Client: A phenylalanine stands out among the valines and leucines on a β-sheet face of my target, a cupin type-2 domain-containing protein. What does that face want from a binder?

The target sequence is: MEVLRAAGVFAVRDGEPNQYREHVRSRDLSVGTYCIPVGGKDGQHPHGEDEVYLVARGRATLRCEEGEYPVGPGTVVFVQAGERHQFVDVSEDLSIVVVFAPPEGARD

My starting minibinder, 69 residues long, is: RSEEDREGFRAFMETVRSIVRGSPAERRRGMEILSRFARENPDWMDLFVNDLPAFSRAFNEFLRRWRAQ

Structure prediction before any mutation:
């Protein structure tokens, strides 16, 4: 039996940018889902928040100042605020849990 | 029921918190915990999104085994 995953909910729809959706918010962090389909581009800017990525599905390369690293299911990444990074060469639809600390947008 | 259903989720959040706010050693340990959990529980994201109590129980069960090493 194959369990249908919510990956379709996270997939980028035609004509829309990559999909980000927040699911959890506490006083000191927020947790959301971020999806990049094959052929999609990660157009992120460096954030003012620290970030943790936990890769649930997909395969890609994480390009950063120090080099390029393959990512796949089970990969965990910590990105310090202001560090440049970009997911490139997405070879399987990428589904990621993203943590922002402090919470995304909370310093407004 | 609600206590057990929430303990694993709180532990997950504490693990995430240790990655973002902890020392370099605490960060590495938290990242190892999450990476191992994700590899052993390939459906974890579906649980997280659709059935948070089940996610919480899975994370608790994982931590119990991990701590017993």
């Amino acid at each position: 039996m194959e369990v249908l995953r919510a990956a379709g909910v996270f997939a980028v729809r035609d004509g829309e940018p990559n999909q980000y959706r927040e699911h959890v918010r506490s006083r000191d962090l927020s947790v959301g889902t971020y999806c990049i389909p094959v052929g999609g581009k990660d157009g992120q800017h460096p954030h003012g928040e620290d970030e943790v990525y936990l890769v649930a599905r997909g395969r890609a390369t994480l390009r950063c100042e120090e080099g390029e690293y393959p990512v796949g299911p089970g990969t965990v990444v910590f990105v310090q605020a202001g560090e440049r990074h970009q997911f490139v060469d997405v070879s399987e639809d990428l589904s990621i849990v993203v943590v922002f600390a402090p919470p995304e947008g909370a310093r407004d | 029921r609600s206590e057990e259903d929430r303990e694993g989720f709180r532990a997950f959040m504490e693990t995430v918190r240790s990655i973002v706010r902890g020392s370099p050693a605490e960060r590495r340990r938290g990242m190892e915990i999450l990476s191992r959990f994700a590899r052993e529980n390939p459906d974890w994201m579906d649980l997280f999104v659709n059935d948070l109590p089940a996610f919480s129980r899975a994370f608790n069960e994982f931590l119990r085994r991990w701590r017993a090493q």

Consultant: Every structure and effect on binding here comes from computation, not experiment. In the starting model, binder helices 1 and 2 meet that phenylalanine, target Phe78. Helix 1 also reaches the target loop carrying Asp28, while helix 3 lies on the strands around target Ala56 and Val97. Each trial is compared with the baseline, the best design so far.

Client: What does the substitution R27Y do in binder helix 2?

Consultant: It is predicted to weaken binding greatly. Binder Arg27 rests against target Phe78, and with tyrosine there is no reliable model of the complex. A flexible arginine may lie along that ring in a way a rigid tyrosine cannot.

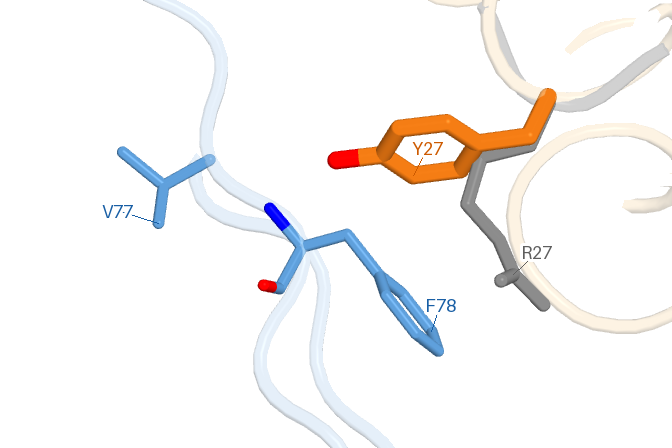
R27Y overlaid on the baseline pose near target Val77 and Phe78, with the old side chain gray, the new one orange and target residues blue. The close-ups each come from a single predicted structure, whose polar contacts are dashed; a bond that most other predictions lack is treated as absent in the text.

Client: And M31L, a turn along that helix?

Consultant: Predicted binding is much weaker. Binder Met31 spans target Val76, Val77 and Phe78, whereas the leucine variant cannot be placed with confidence. Both side chains are hydrophobic, so methionine's unbranched reach probably matters.

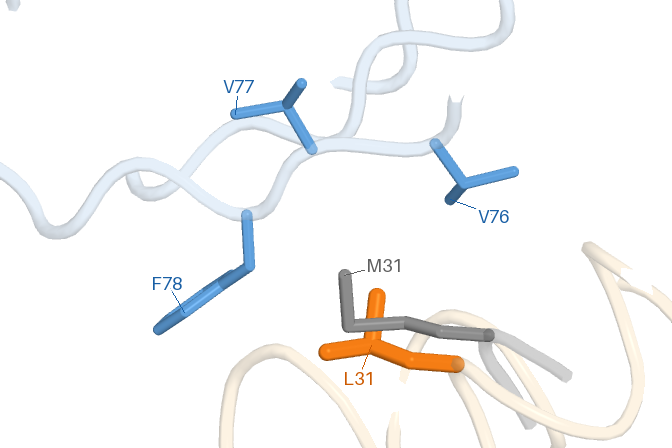
M31L beside target Val76, Val77 and Phe78.

Client: How about V16Y in helix 1?

Consultant: That is expected to weaken binding sharply. Binder Val16 sits against target Val99, and tyrosine leaves the binding arrangement uncertain. I infer that this spot suits a compact side chain better than a large ring.

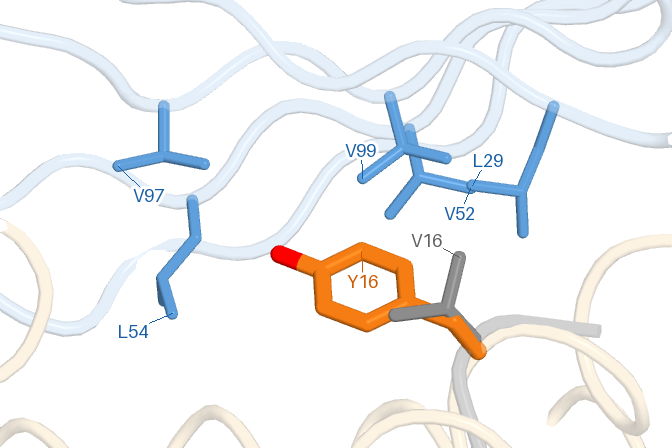
V16Y among target Leu29, Val52, Leu54, Val97 and Val99.

Client: What comes of pairing R17Q in helix 1 with D43T in a loop?

Consultant: The pair is predicted to weaken binding. Binder Arg17 lies against target Asp28 and forms a salt bridge with it; glutamine offers only a neutral hydrogen bond. Binder position 43 has no lasting contact either way, while binder Val49 gains target Val9. Losing the charge pair is a plausible cause, though neither substitution is tried alone.

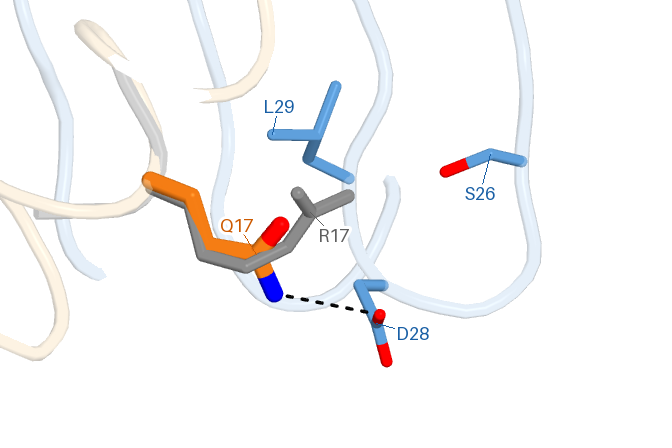
R17Q near target Ser26, Asp28 and Leu29.

Client: What about F48V with V49L, both in helix 3?

Consultant: Modelled binding weakens substantially. Binder Phe48 reaches target Val31, but the shorter valine makes no stable contact, and binder Met13 loses Val31 too. Binder Leu49 keeps valine's contact with target His23 and adds Val9. That extra reach apparently cannot make up for uncovering Val31, although the two effects are not separated.

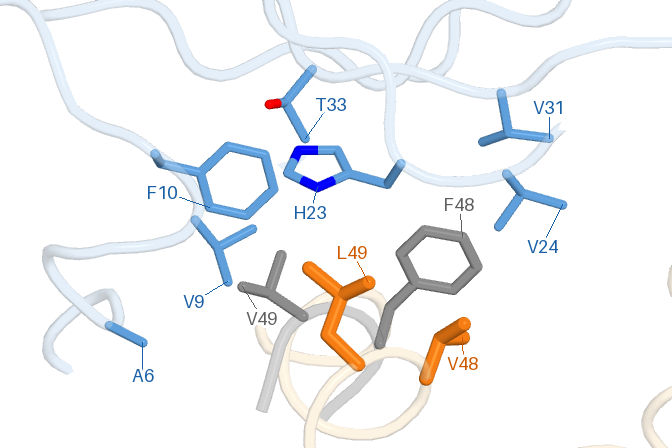
F48V and V49L with target residues including Val9, His23 and Val31.

Client: And M45F in helix 3, together with W66F in helix 4?

Consultant: This trial is predicted to strengthen binding, and both substitutions enter the baseline. Like the methionine, binder Phe45 meets target Thr33, Ala56, Ser95 and Val97, though it gives up Phe10. Binder Phe48 also gains target Val97. A flat ring may cover these small side chains more snugly. Binder position 66 has no persistent contact before or after, but an indirect contribution remains possible.

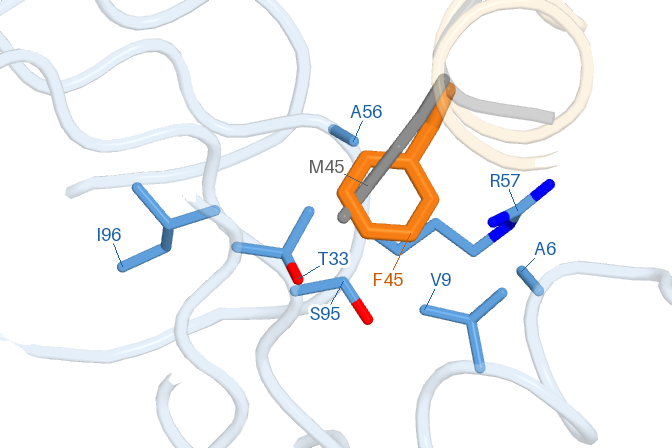
M45F with target residues including Thr33, Ala56 and Ser95.

Client: How does that baseline take A38S in helix 2 plus F48M?

Consultant: Binding is computed to be far weaker. Binder Phe48 lies against target His23, Val31 and Val97, while methionine merely grazes target Leu4. Binder Ala38 brushes target Leu54 and Gly74, and serine brushes only Gly74. Binder Phe12 does gain target Leu54. Both replacements of Phe48 shed its packing, which suggests the ring matters, though each comes with another substitution.

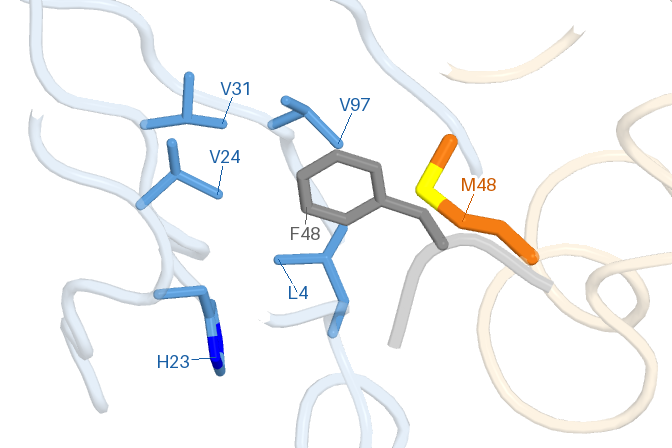
F48M near target Leu4, His23, Val24, Val31 and Val97.

Client: What does F45E do?

Consultant: It is predicted to weaken binding severely. Binder Glu45 keeps target Ala56, touches Phe10 and hydrogen-bonds to Ser95, but lacks the ring's packing against Thr33 and Val97. Binder Arg17 also loses its packing against target Asp28. The hydrogen bond probably cannot repay the cost of drawing a charge out of water onto a largely nonpolar patch.

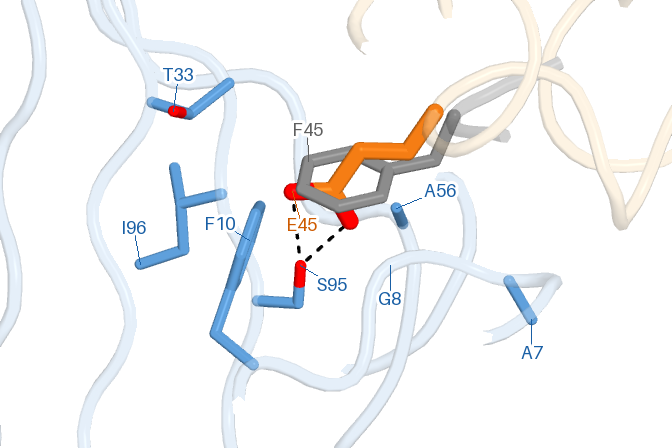
F45E with target residues including Phe10, Thr33, Ala56 and Ser95.

Client: Suppose V16W is combined with S35N in helix 2?

Consultant: The prediction is much weaker binding. Where binder Val16 meets target Val99, tryptophan also touches Val52, Tyr53, Leu54 and Val97. Binder Asn35 preserves serine's hydrogen bond to the backbone of target Gly74, and binder Leu34 gains target Val76. More contact need not mean a better fit. Taken with V16Y, this suggests crowding by a large ring, though S35N may share the cost.

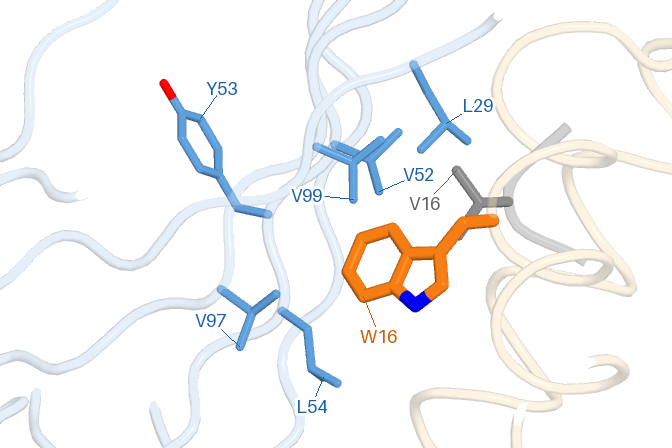
V16W among target Leu29, Val52, Tyr53, Leu54, Val97 and Val99.

Client: And S18E in helix 1 with D46E in helix 3?

Consultant: Together they are expected to weaken binding. Binder position 46 forms a salt bridge with target Arg57 as either aspartate or glutamate, and binder position 18 has no regular partner in either form. The contacts do not explain this result.

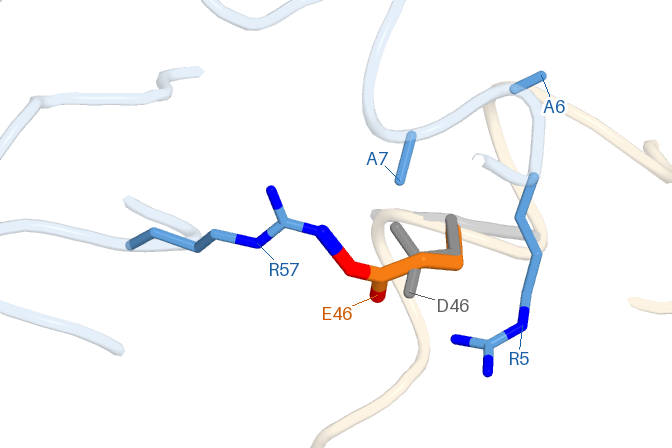
D46E near target Arg5, Ala6, Ala7 and Arg57.

Client: What about E61R in helix 4?

Consultant: Predicted binding is essentially unchanged, so the baseline stays. Neither side chain holds a contact with the target, which may be why reversing the charge matters so little.

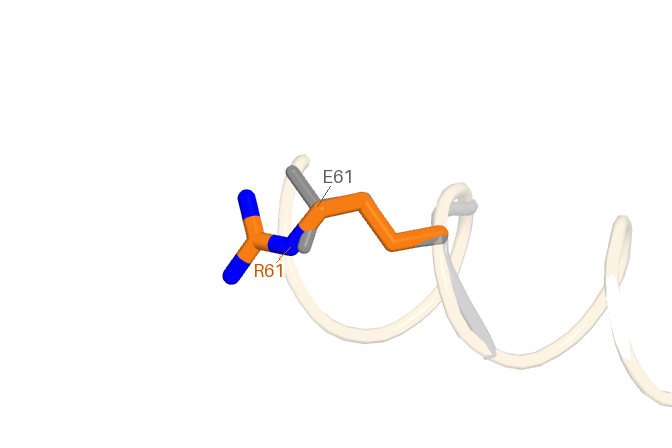
E61R on the binder, with no target residue close enough to show.

Client: How does W44F fare in helix 3?

Consultant: It is predicted to strengthen binding and joins the baseline. Binder Phe44 retains tryptophan's contacts with target Leu54 and Ala56 but releases Val97, as does binder Phe48. Meanwhile, binder Phe45 gains target Cys35 and Ile96. The smaller ring may let its neighbor settle more fully onto the sheet.

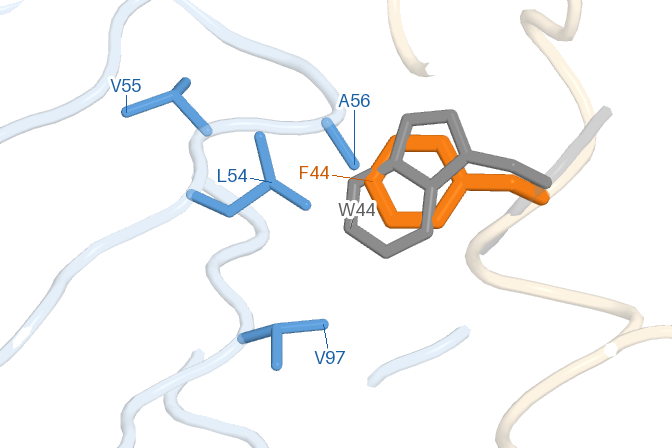
W44F beside target Leu54, Val55, Ala56 and Val97.

Client: What follows from F12I in helix 1 together with F45R?

Consultant: A large weakening of binding is predicted. In the baseline, binder Phe12 only skims target Val97, while binder Phe45 covers target Thr33, Cys35, Ala56 and Ser95 through Val97. The variant has no dependable placement, so its contacts are unknown. Like F45E, it fits the idea that this patch disfavors charge, but F12I could also contribute.

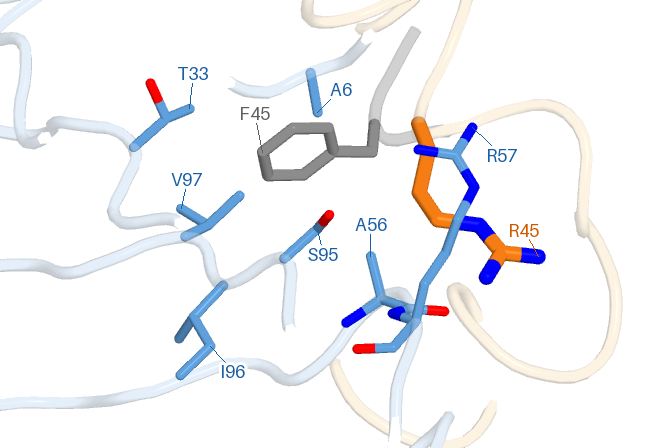
F45R overlaid on the baseline pose, with target residues including Thr33, Ala56, Ser95 and Val97.

Client: And D5E, early in helix 1?

Consultant: Computed binding stays about level, and the substitution is not kept. It lengthens the side chain while preserving the charge, and neither version engages the target consistently.

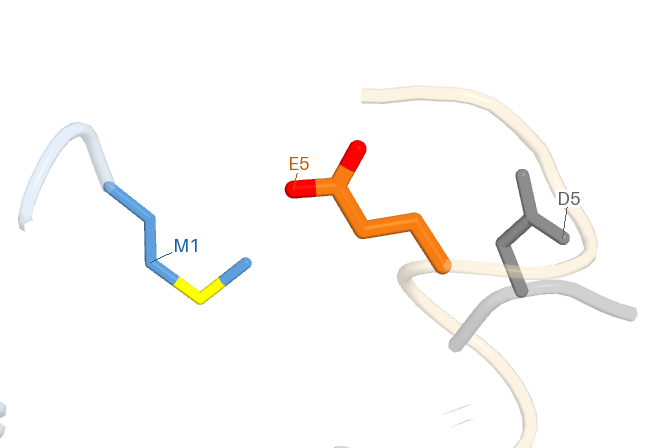
D5E near target Met1.

Client: What does S18A do?

Consultant: It makes no appreciable difference to predicted binding, so the baseline keeps Ser18. Neither serine nor alanine has a stable target contact, and the hydroxyl seems dispensable.

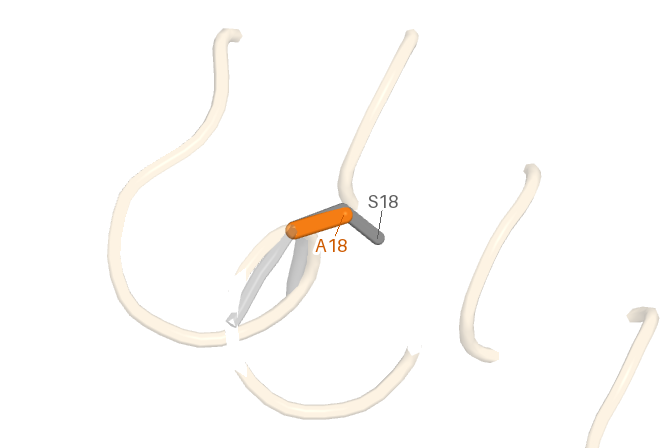
S18A on the binder, with no target residue near enough to draw.

Client: How about V20L, further along helix 1?

Consultant: Binding is expected to stay much the same, and the baseline holds. Binder Val20 touches target Ala101, and leucine extends to Asp50, Val52 and Phe78 as well. However, binder Arg17 loses its packing against target Asp28, so the gains and the loss may cancel.

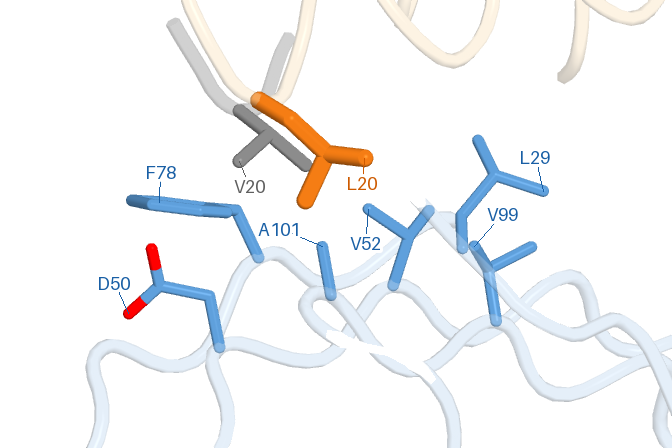
V20L with target residues including Asp50, Val52, Phe78 and Ala101.

Client: And L52P in helix 4?

Consultant: Modelled binding hardly moves, and the substitution is left out. Binder position 52 has no sustained target contact as either residue. Proline often disrupts helices, and the contacts do not reveal why it is tolerated here.

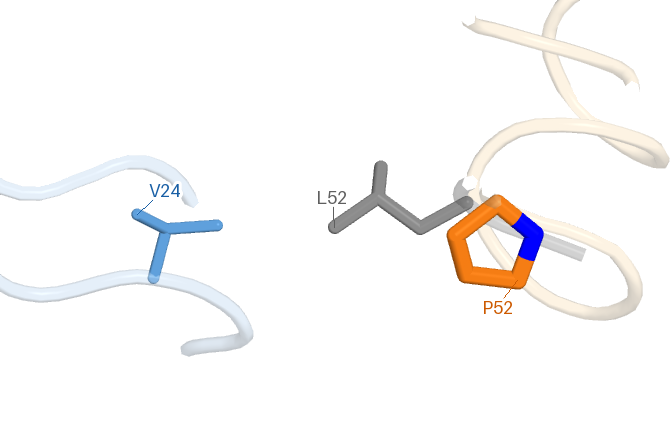
L52P near target Val24.

Client: Which design comes out best overall?

Consultant: The one carrying W44F, M45F and W66F. It is predicted to bind far more strongly than the starting design, with a confidently modelled interface.

Its sequence is: RSEEDREGFRAFMETVRSIVRGSPAERRRGMEILSRFARENPDFFDLFVNDLPAFSRAFNEFLRRFRAQ

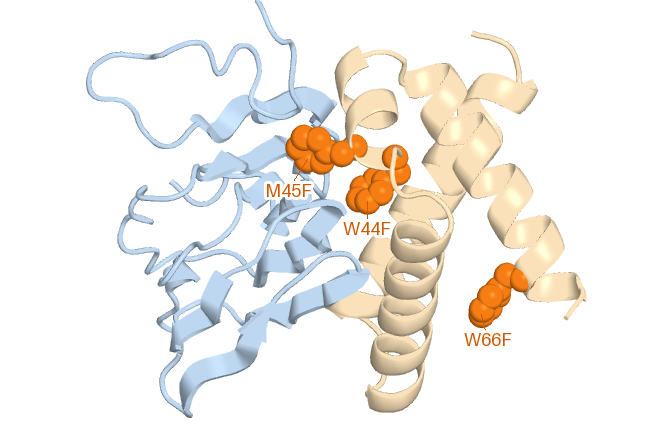
The whole final complex, with the target pale blue, the binder pale orange and the side chains changed by W44F, M45F and W66F as orange spheres.

Client: So what does this target want from a binder?

Consultant: The predictions favor hydrophobic side chains sized to the sheet. On binder helix 3, that means Phe44 over target Leu54 and Ala56, Phe45 across the patch around target Thr33, Ser95 and Val97, and Phe48 against target His23, Val31 and Thr33. Phenylalanine's advantage over tryptophan at 44 is shown in isolation, while its advantage over methionine at 45 and 48 rests on paired substitutions.

Elsewhere, they favor a compact binder Val16 against target Val99, and the long, flexible binder Arg27 and Met31 around target Phe78. Binder position 20 accepts valine or leucine. The best model also has salt bridges from binder Arg17 and Arg21 to target Asp28 and from binder Asp46 to target Arg57, plus a hydrogen bond from binder Ser35 to the backbone of target Gly74.

On the binder, the predictions argue against large rings at 16, tyrosine at 27, leucine at 31 and charge at 45, and more tentatively against removing the ring at 48 or the charge at 17. Lone substitutions at positions that do not engage the target offer little predicted gain.